A nanobody against an ABM domain protein

An arginine in a loop of the target is a good place to get our bearings. Its side chain offers a long hydrocarbon stem to pack against and a charged tip that donates hydrogen bonds. It belongs to an ABM domain-containing protein from unclassified Acidobacteriota, and our binder is a nanobody.

The target sequence: MIVVMNRITVTEGREQEFEETFKNRDRAVDEAPGFIEMKVLRPLEGRTYVVMTRWQTRAAFQEWTESQAFISAHRKQPQGLAEMRPTLEIYEVFTQ

The starting nanobody: QVQLVETGGGLVQPGGSLRLSCTASGFIDDNTFMTWYRQAPGKQRELVAVIFGDGSSTNYTDSVRGRFTISRDNTKNMVYLQMNSLKPEDTAVYYCNVLFFDSWGQGTQVTVSS

Predicted complex (target, then binder):
Amino acid sequence: MIVVMNRITVTEGREQEFEETFKNRDRAVDEAPGFIEMKVLRPLEGRTYVVMTRWQTRAAFQEWTESQAFISAHRKQPQGLAEMRPTLEIYEVFTQ
Amino acid sequence: QVQLVETGGGLVQPGGSLRLSCTASGFIDDNTFMTWYRQAPGKQRELVAVIFGDGSSTNYTDSVRGRFTISRDNTKNMVYLQMNSLKPEDTAVYYCNVLFFDSWGQGTQVTVSS
């Protein structure tokens, strides 16, 4: 079981637009084989959001990134929403 | 901050090939989604291709699948787009980027015309 965290520092003043993008998403990832859950975390301080997904296996996450549903979900990249290079972190869940 | 420089565009006849290059001034690692976008005159920028990891994971929009190949060399901070069987509808300014990043290069013009 793995967790993928995409840390996105949102450009100052664009926080509401960023949040609306995720509120209005079409949830294509929910249908991906091996997908477990997605959480989008608003920071309590600063502007760094976390898009967290959980997957049964690393292979399931890779298959999602290679799917047409992934391309469709990212087709409309809004300009100016991430002021720094987003960082992707991948973790294995080691507790039961 | 990452800065991106695209090169390799030009004028080519339909059916021709071009290879685009992207130099990133910042570090690119295996956990970075690198992308190519394109923007035709009067249209919004659209995603063309994505590469993740060491280059083993790629994805393409349907209109270029089978014709374009994205690749990367992280030791040189380079991303490439090999474009084969070019069509007039591929005419656009091509940009590379990191997914969601708020900084774009000047792009490189690709023109497919007789």
């Amino acid at each position: 079981m793995i967790v993928v965290m995409n840390r996105i520092t949102v450009t100052e003043g664009r926080e509401q637009e960023f949040e609306e993008t995720f509120k209005n998403r079409d949830r294509a990832v929910d249908e991906a084989p091996g997908f477990i859950e997605m959480k989008v975390l608003r920071p309590l301080e600063g502007r760094t959001y976390v898009v967290m997904t959980r997957w049964q296996t690393r292979a399931a996450f890779q298959e999602w990134t290679e799917s047409q549903a992934f391309i469709s979900a990212h087709r409309k990249q809004p300009q100016g929403l991430a002021e720094m290079r987003p960082t992707l972190e991948i973790y294995e869940v080691f507790t039961q | 901050q990452v800065q991106l420089v695209e090169t390799g565009g030009g004028l080519v006849q339909p059916g021709g090939s071009l290879r685009l290059s992207c130099t990133a001034s910042g570090f690119i690692d295996d956990n970075t989604f690198m992308t190519w976008y394109r923007q035709a005159p009067g249209k919004q920028r659209e995603l063309v291709a994505v590469i993740f990891g060491d280059g083993s994971s790629t994805n393409y929009t349907d209109s270029v699948r089978g014709r374009f190949t994205i690749s990367r060399d992280n030791t040189k901070n380079m991303v490439y787009l090999q474009m084969n069987s070019l069509k007039p509808e591929d005419t656009a300014v091509y940009y590379c980027n990191v997914l969601f990043f708020d900084s774009w290069g000047q792009g490189t013009q690709v023109t497919v015309s007789s």

Every structure and binding effect here is a computed estimate, still to be confirmed by experiment. Numbering is sequential along each chain rather than following an antibody scheme.

That arginine is target R85, and the nanobody's V2, T32, V98 and F101 all start out touching it. Nearby, binder F33 and F52 cover a hydrophobic patch formed by target F61, F70, L88 and I90. Mutations are always in the nanobody, and each variant is built on and compared with the reference, the best design so far.

1. We begin with D29E and S57T. In CDR1, D29 grazes target R85; in CDR2, S57 packs against target Q62 and E66 and hydrogen-bonds to T65 and E66. Computed binding is essentially unchanged, so the reference stays. T57 keeps only the packing on E66, and E29 remains marginal. Binder N31 gains hydrogen bonds to the backbone of target L88, which may offset the loss.

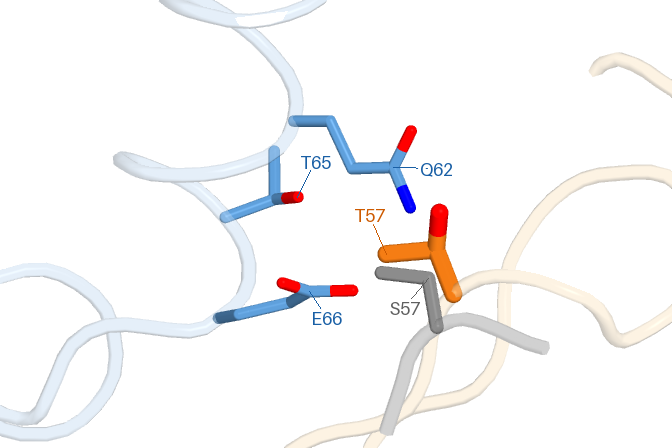
S57T near target Q62, T65 and E66, with the old side chain gray, the new one orange and target residues blue. The close-ups each come from a single predicted structure, whose polar contacts are dashed; a bond that most other predictions lack is treated as absent in the text.

2. F100W and D102R both change CDR3. F100 rests on target H74, while D102 contacts target G80 and pairs backbones with A82. Predicted binding is stronger, and this becomes the reference. W100 reaches beyond H74 to target I8, F22 and Q77, suggesting that the larger ring fills spare room. R102 keeps the backbone pairing and packs along target G80, A82 and acidic E83, a plausibly better neighbor for arginine than aspartate. Either mutation could be responsible.

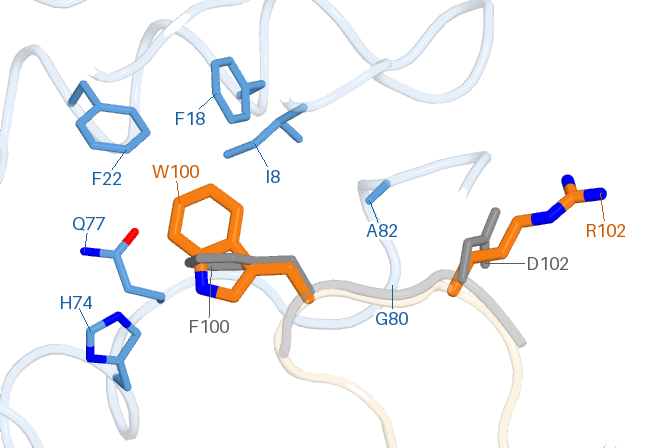
F100W and D102R with target I8, F22, H74, Q77, G80 and A82.

3. Now take T32M, N59R and L99N. T32 only brushes target R85, L99 packs on target H74, and N59 hydrogen-bonds to the target backbone at T65, E66 and S67 while lying against I71. Computed binding goes down sharply, with no reliable docking. Arginine may be too long for those close backbone bonds, though the other mutations could equally be at fault.

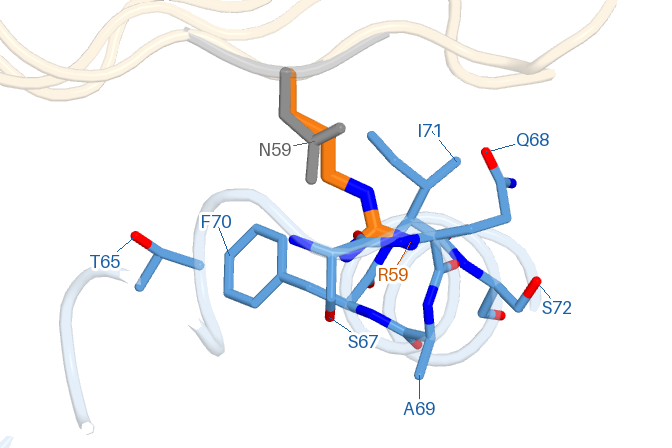
N59R beside target T65, S67, F70 and I71.

4. D29S and T58G alter peripheral residues: D29 lightly touches target R85, and T58 target E66. Computed binding goes up, and we carry both forward. S29 just reaches target T87, and G58 has no lasting contact. The gains appear elsewhere, with binder V50 on target I71, F52 on I90, and the R45 backbone bonded to Q79. Smaller residues may let the loops settle differently.

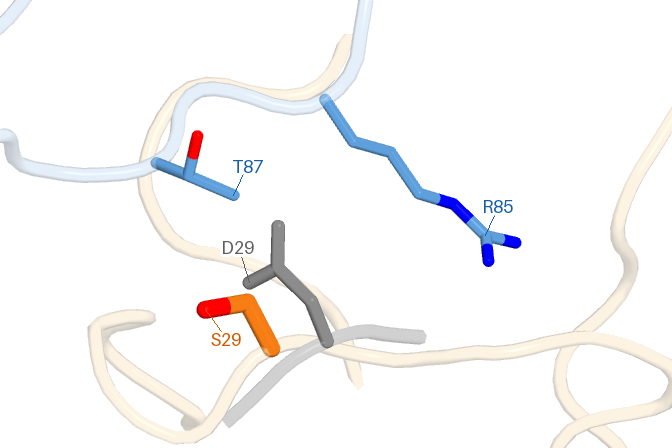
D29S near target R85 and T87.

5. Consider N59S with R102I. N59 bonds to the backbone of target T65 and S67, and R102 lies along target G80, A82 and E83. The pair gives weaker predicted binding and is set aside. I102 preserves the arginine's contacts, though not its charge, while S59 loses the bond to S67. Serine is perhaps too short to bridge this stretch of backbone.

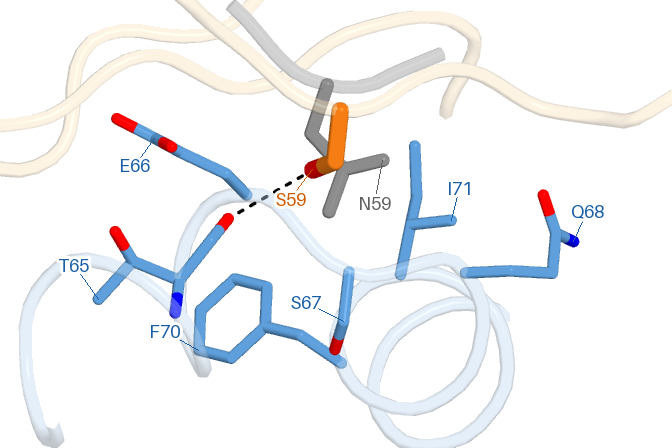
N59S with target T65, E66, S67 and I71.

6. Next come T32S and W100V. T32 skims target P86 and T87; W100 now packs on target F22 and Q77 and pairs backbones with L81 and A82. Predicted binding is far weaker, and the model cannot place the nanobody with confidence. Valine probably leaves much of the tryptophan's space empty, although T32S may contribute.

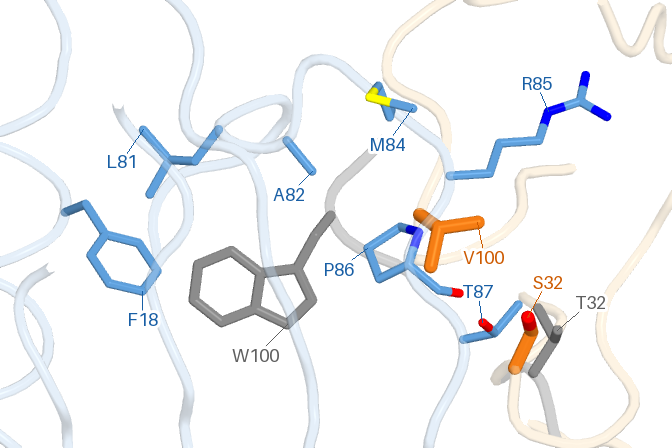
W100V and T32S with target L81, A82, P86 and T87.

7. N59L replaces the amide bonded to target T65 and S67, and F101E replaces the ring lying over target E83, M84 and R85. Computed binding drops steeply, leaving no dependable complex. Leucine's side chain cannot form hydrogen bonds, and glutamate puts negative charge beside E83, so both are plausible causes.

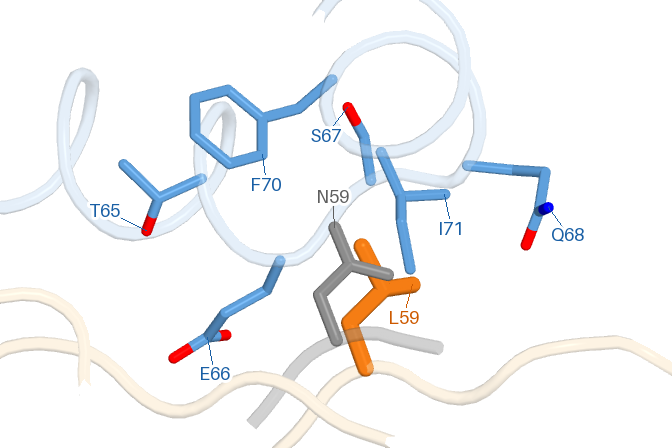
N59L beside target T65, E66, S67 and I71.

8. This variant combines S29A, F33M and L99V. S29 grazes target T87, F33 packs on target T65, F70 and L88, and L99 meets target H74. The result is much weaker predicted binding and an uncertain binding mode. Flexible methionine may be a poor substitute for a flat ring on the hydrophobic patch, but its effect is not isolated.

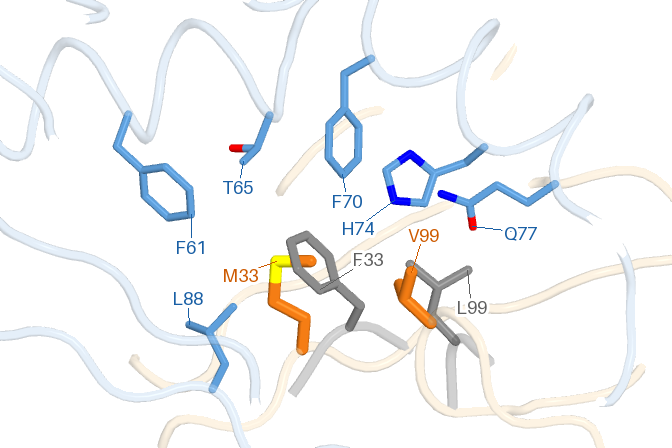
F33M and L99V with target T65, F70, H74 and L88.

9. Here L99V is paired with F101T, changing the residues against target H74 and the E83 to R85 stretch. Computed binding goes down, and the reference holds. V99 leaves H74 and only brushes target M84, while T101 has no stable partner; both seem too short. Because this complex still docks, L99V alone probably does not explain the previous collapse.

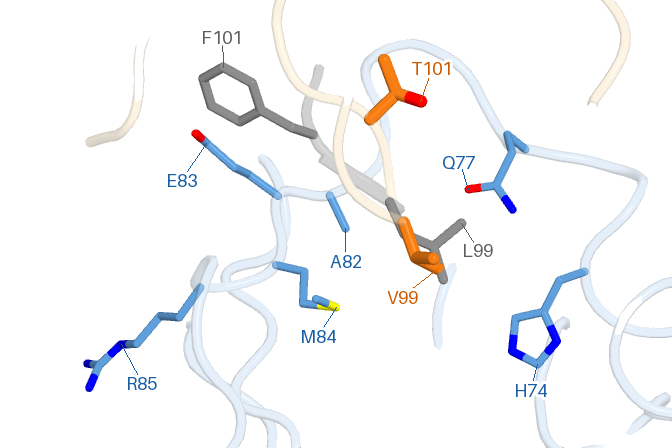
F101T and L99V with target H74, E83, M84 and R85.

10. In CDR1 we have I28Y and S29R. I28 packs on target R85, and S29 is at the edge of target T87. Predicted binding is weaker. Neither new side chain holds a contact, though binder F27 now meets R85. The extra bulk apparently finds nothing to grip, and a positive charge near R85 may be unwelcome.

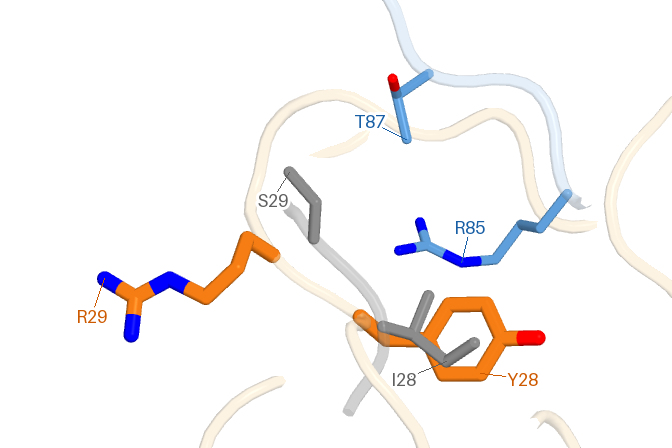
I28Y and S29R near target R85 and T87.

11. T32R and N59D each introduce a charge. T32 sits lightly against target P86 and T87, and N59 bonds to the backbone of target T65 and S67. Computed binding falls a long way, and no convincing pose emerges. Aspartate has asparagine's shape but cannot donate hydrogen bonds to backbone carbonyls, and it would sit near target E66. R32, meanwhile, may repel target R85.

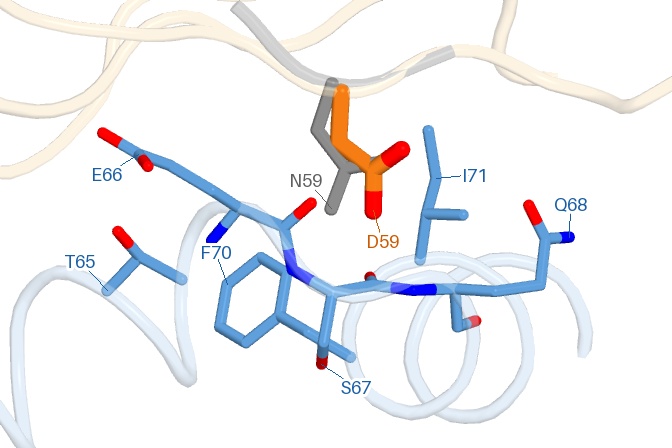
N59D with target T65, E66, S67 and I71.

12. S57L and F101L put leucine in place of a serine grazing target E66 and the ring covering target E83, M84 and R85. Predicted binding becomes much weaker, without a trustworthy placement. Losing the ring may hurt, but the variant carrying F101T still docked, so a greasy leucine beside E66 is also suspect.

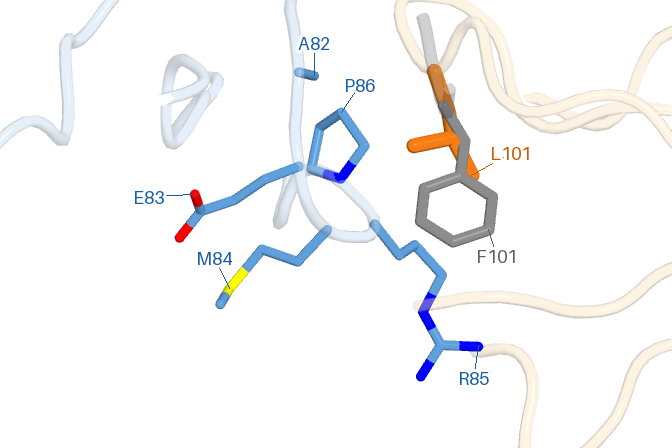
F101L against target E83, M84 and R85.

13. Take F33W, V50F and R102Q together. F33 contacts target T65, F70 and L88, V50 contacts target F70 and I71, and R102 runs along target G80, A82 and E83. Computed binding goes far down, and docking is unresolved. Enlarging two residues that both meet F70 may overcrowd the patch; the glutamine's part is unknown.

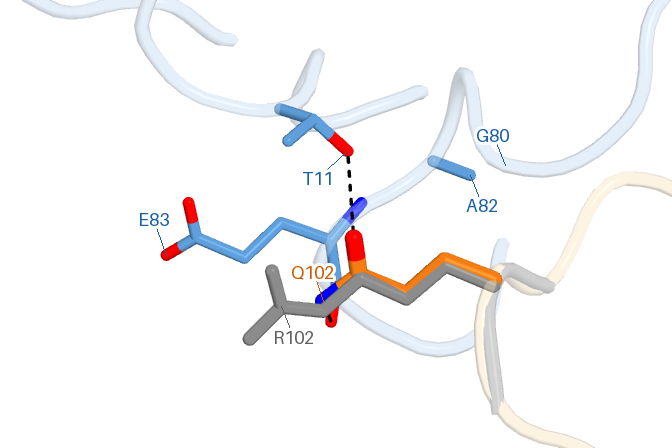
R102Q near target G80, A82 and E83.

14. T32I and V98T flank our arginine: T32 skims target P86 and T87, and V98 packs on R85. Predicted binding is stronger, giving us a new reference. I32 packs on P86, while T98 keeps the packing on R85 and adds a hydrogen bond. Binder N97 also bonds to R85 and L4 packs against it, as W100 shifts from target F22 toward N6. Threonine appears to suit both the arginine's stem and its tip, though isoleucine may share the credit.

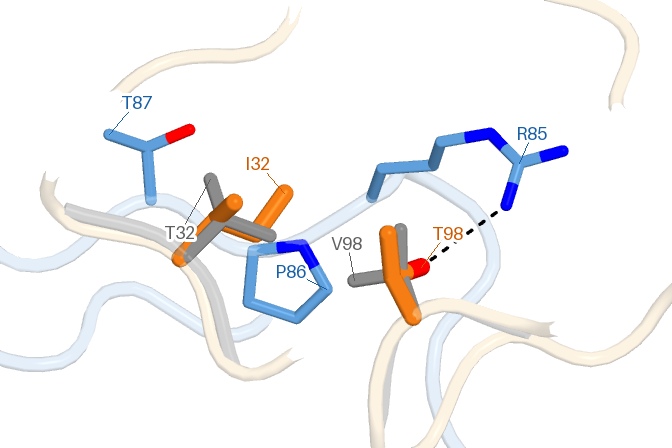
V98T and T32I with target R85, P86 and T87.

15. Now consider N59K, N97Y and W100T. N59 holds the target backbone at T65 and S67, N97 bonds to target R85, and W100 packs on target N6, H74 and P86 and bonds to Q77. Computed binding goes down heavily, with no credible complex to inspect. Each mutation removes a hydrogen-bonding side chain from its partner, so we cannot single one out.

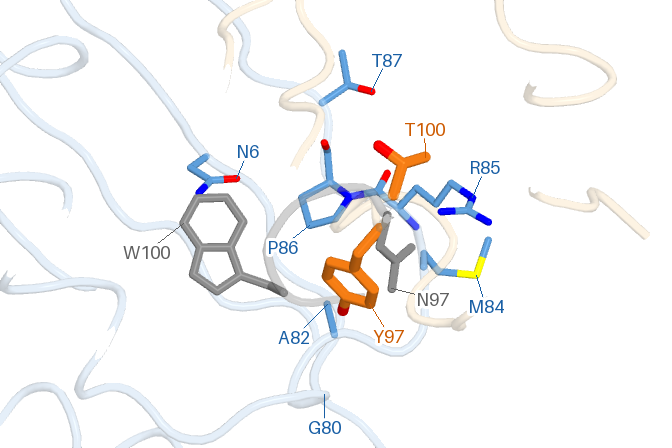
W100T and N97Y with target N6, A82, R85 and P86.

16. F52L trims the CDR2 ring on target F61, L88 and I90, and W100F trims the CDR3 ring among target N6, H74, Q77 and P86. Together they give far weaker predicted binding and no settled pose. Phenylalanine lacks tryptophan's reach and ring NH, which may matter, although earlier designs docked with F100 and the effect of F52L is not separated here.

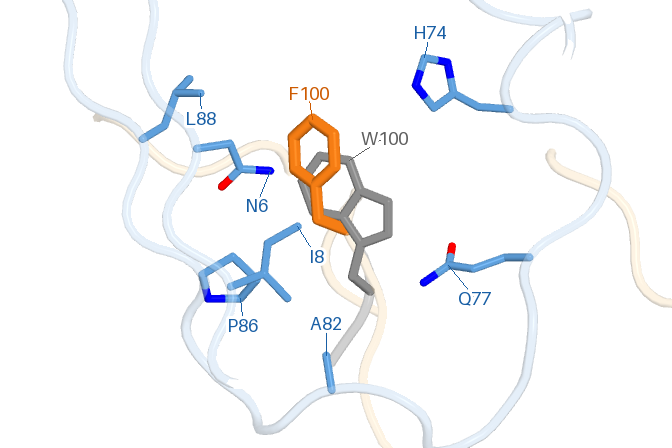
W100F with target N6, H74, Q77 and P86.

17. F33Y and F52Y each add a hydroxyl. F33 touches target T65, F70 and L88, and F52 touches target F61, L88 and I90. Predicted binding is much weaker. The complex still forms, with Y33 keeping its partners and Y52 trading I90 for T65, but binder L4 and N97 lose hold of target R85. Burying hydroxyls on a hydrophobic patch may be costly and may shift the whole nanobody.

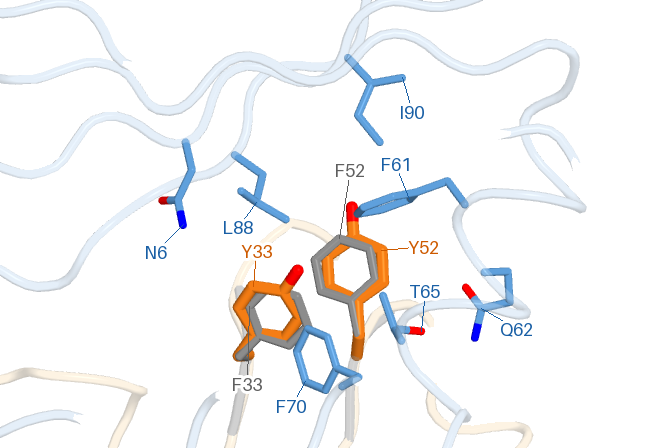
F52Y and F33Y with target F61, T65, F70, L88 and I90.

18. F52L, G53N and D54S change consecutive CDR2 residues. F52 packs on target F61, L88 and I90, while G53 and D54 have no regular partners. Computed binding goes up, and this variant becomes the reference. L52 retains F61 and L88, N53 hydrogen-bonds to target Q62, and S54 stays free. The new bond may compensate for the smaller side chain. Leucine is evidently acceptable in this setting, which points toward W100F as the likelier problem in variant 16.

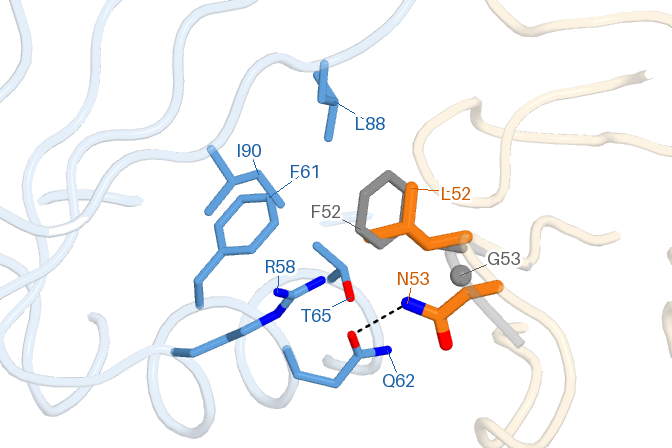
F52L and G53N with target F61, Q62, L88 and I90.

Variant 18 is the best design overall, with a confidently modelled interface and far stronger predicted binding than the start. It carries D29S, T32I, F52L, G53N, D54S, T58G, V98T, F100W and D102R.

Its sequence: QVQLVETGGGLVQPGGSLRLSCTASGFISDNIFMTWYRQAPGKQRELVAVILNSGSSGNYTDSVRGRFTISRDNTKNMVYLQMNSLKPEDTAVYYCNTLWFRSWGQGTQVTVSS

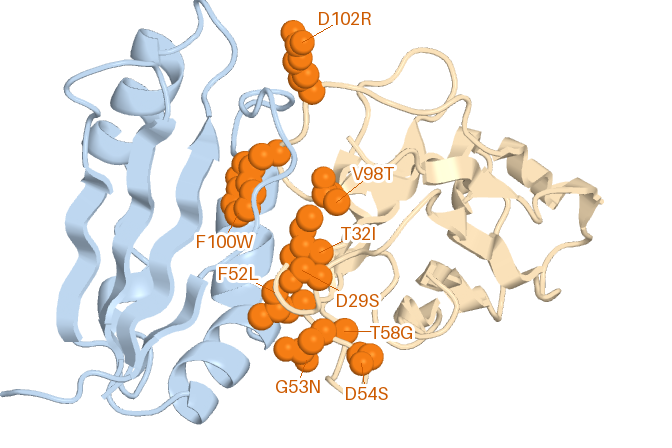
The final complex, with the target pale blue, the binder pale orange and side chains that differ from the start as orange spheres.

So what does this target want? Because mutations came in groups, these preferences are inferences. Around target R85 and P86, the predictions favor packing from binder I32 and an aromatic F101, with small hydrogen-bonding side chains at N97 and T98. They favor tryptophan at binder position 100, reaching target N6, H74 and Q77, and leucine at 99 against H74. Binder R102 packs on target G80 and E83 while its backbone pairs with A82.

On the patch formed by target F61, F70 and L88, the predictions favor purely hydrophobic side chains: binder F33, V50, and leucine or phenylalanine at 52. At its edge they favor asparagines, N53 for target Q62 and N59 for the backbone from T65 to S67. Every variant replacing N59 has weaker predicted binding.

The predictions argue against shrinking binder W100 or F101, adding bulk or hydroxyls over the patch, and placing arginine at binder position 29 or 32, close to the target's own R85.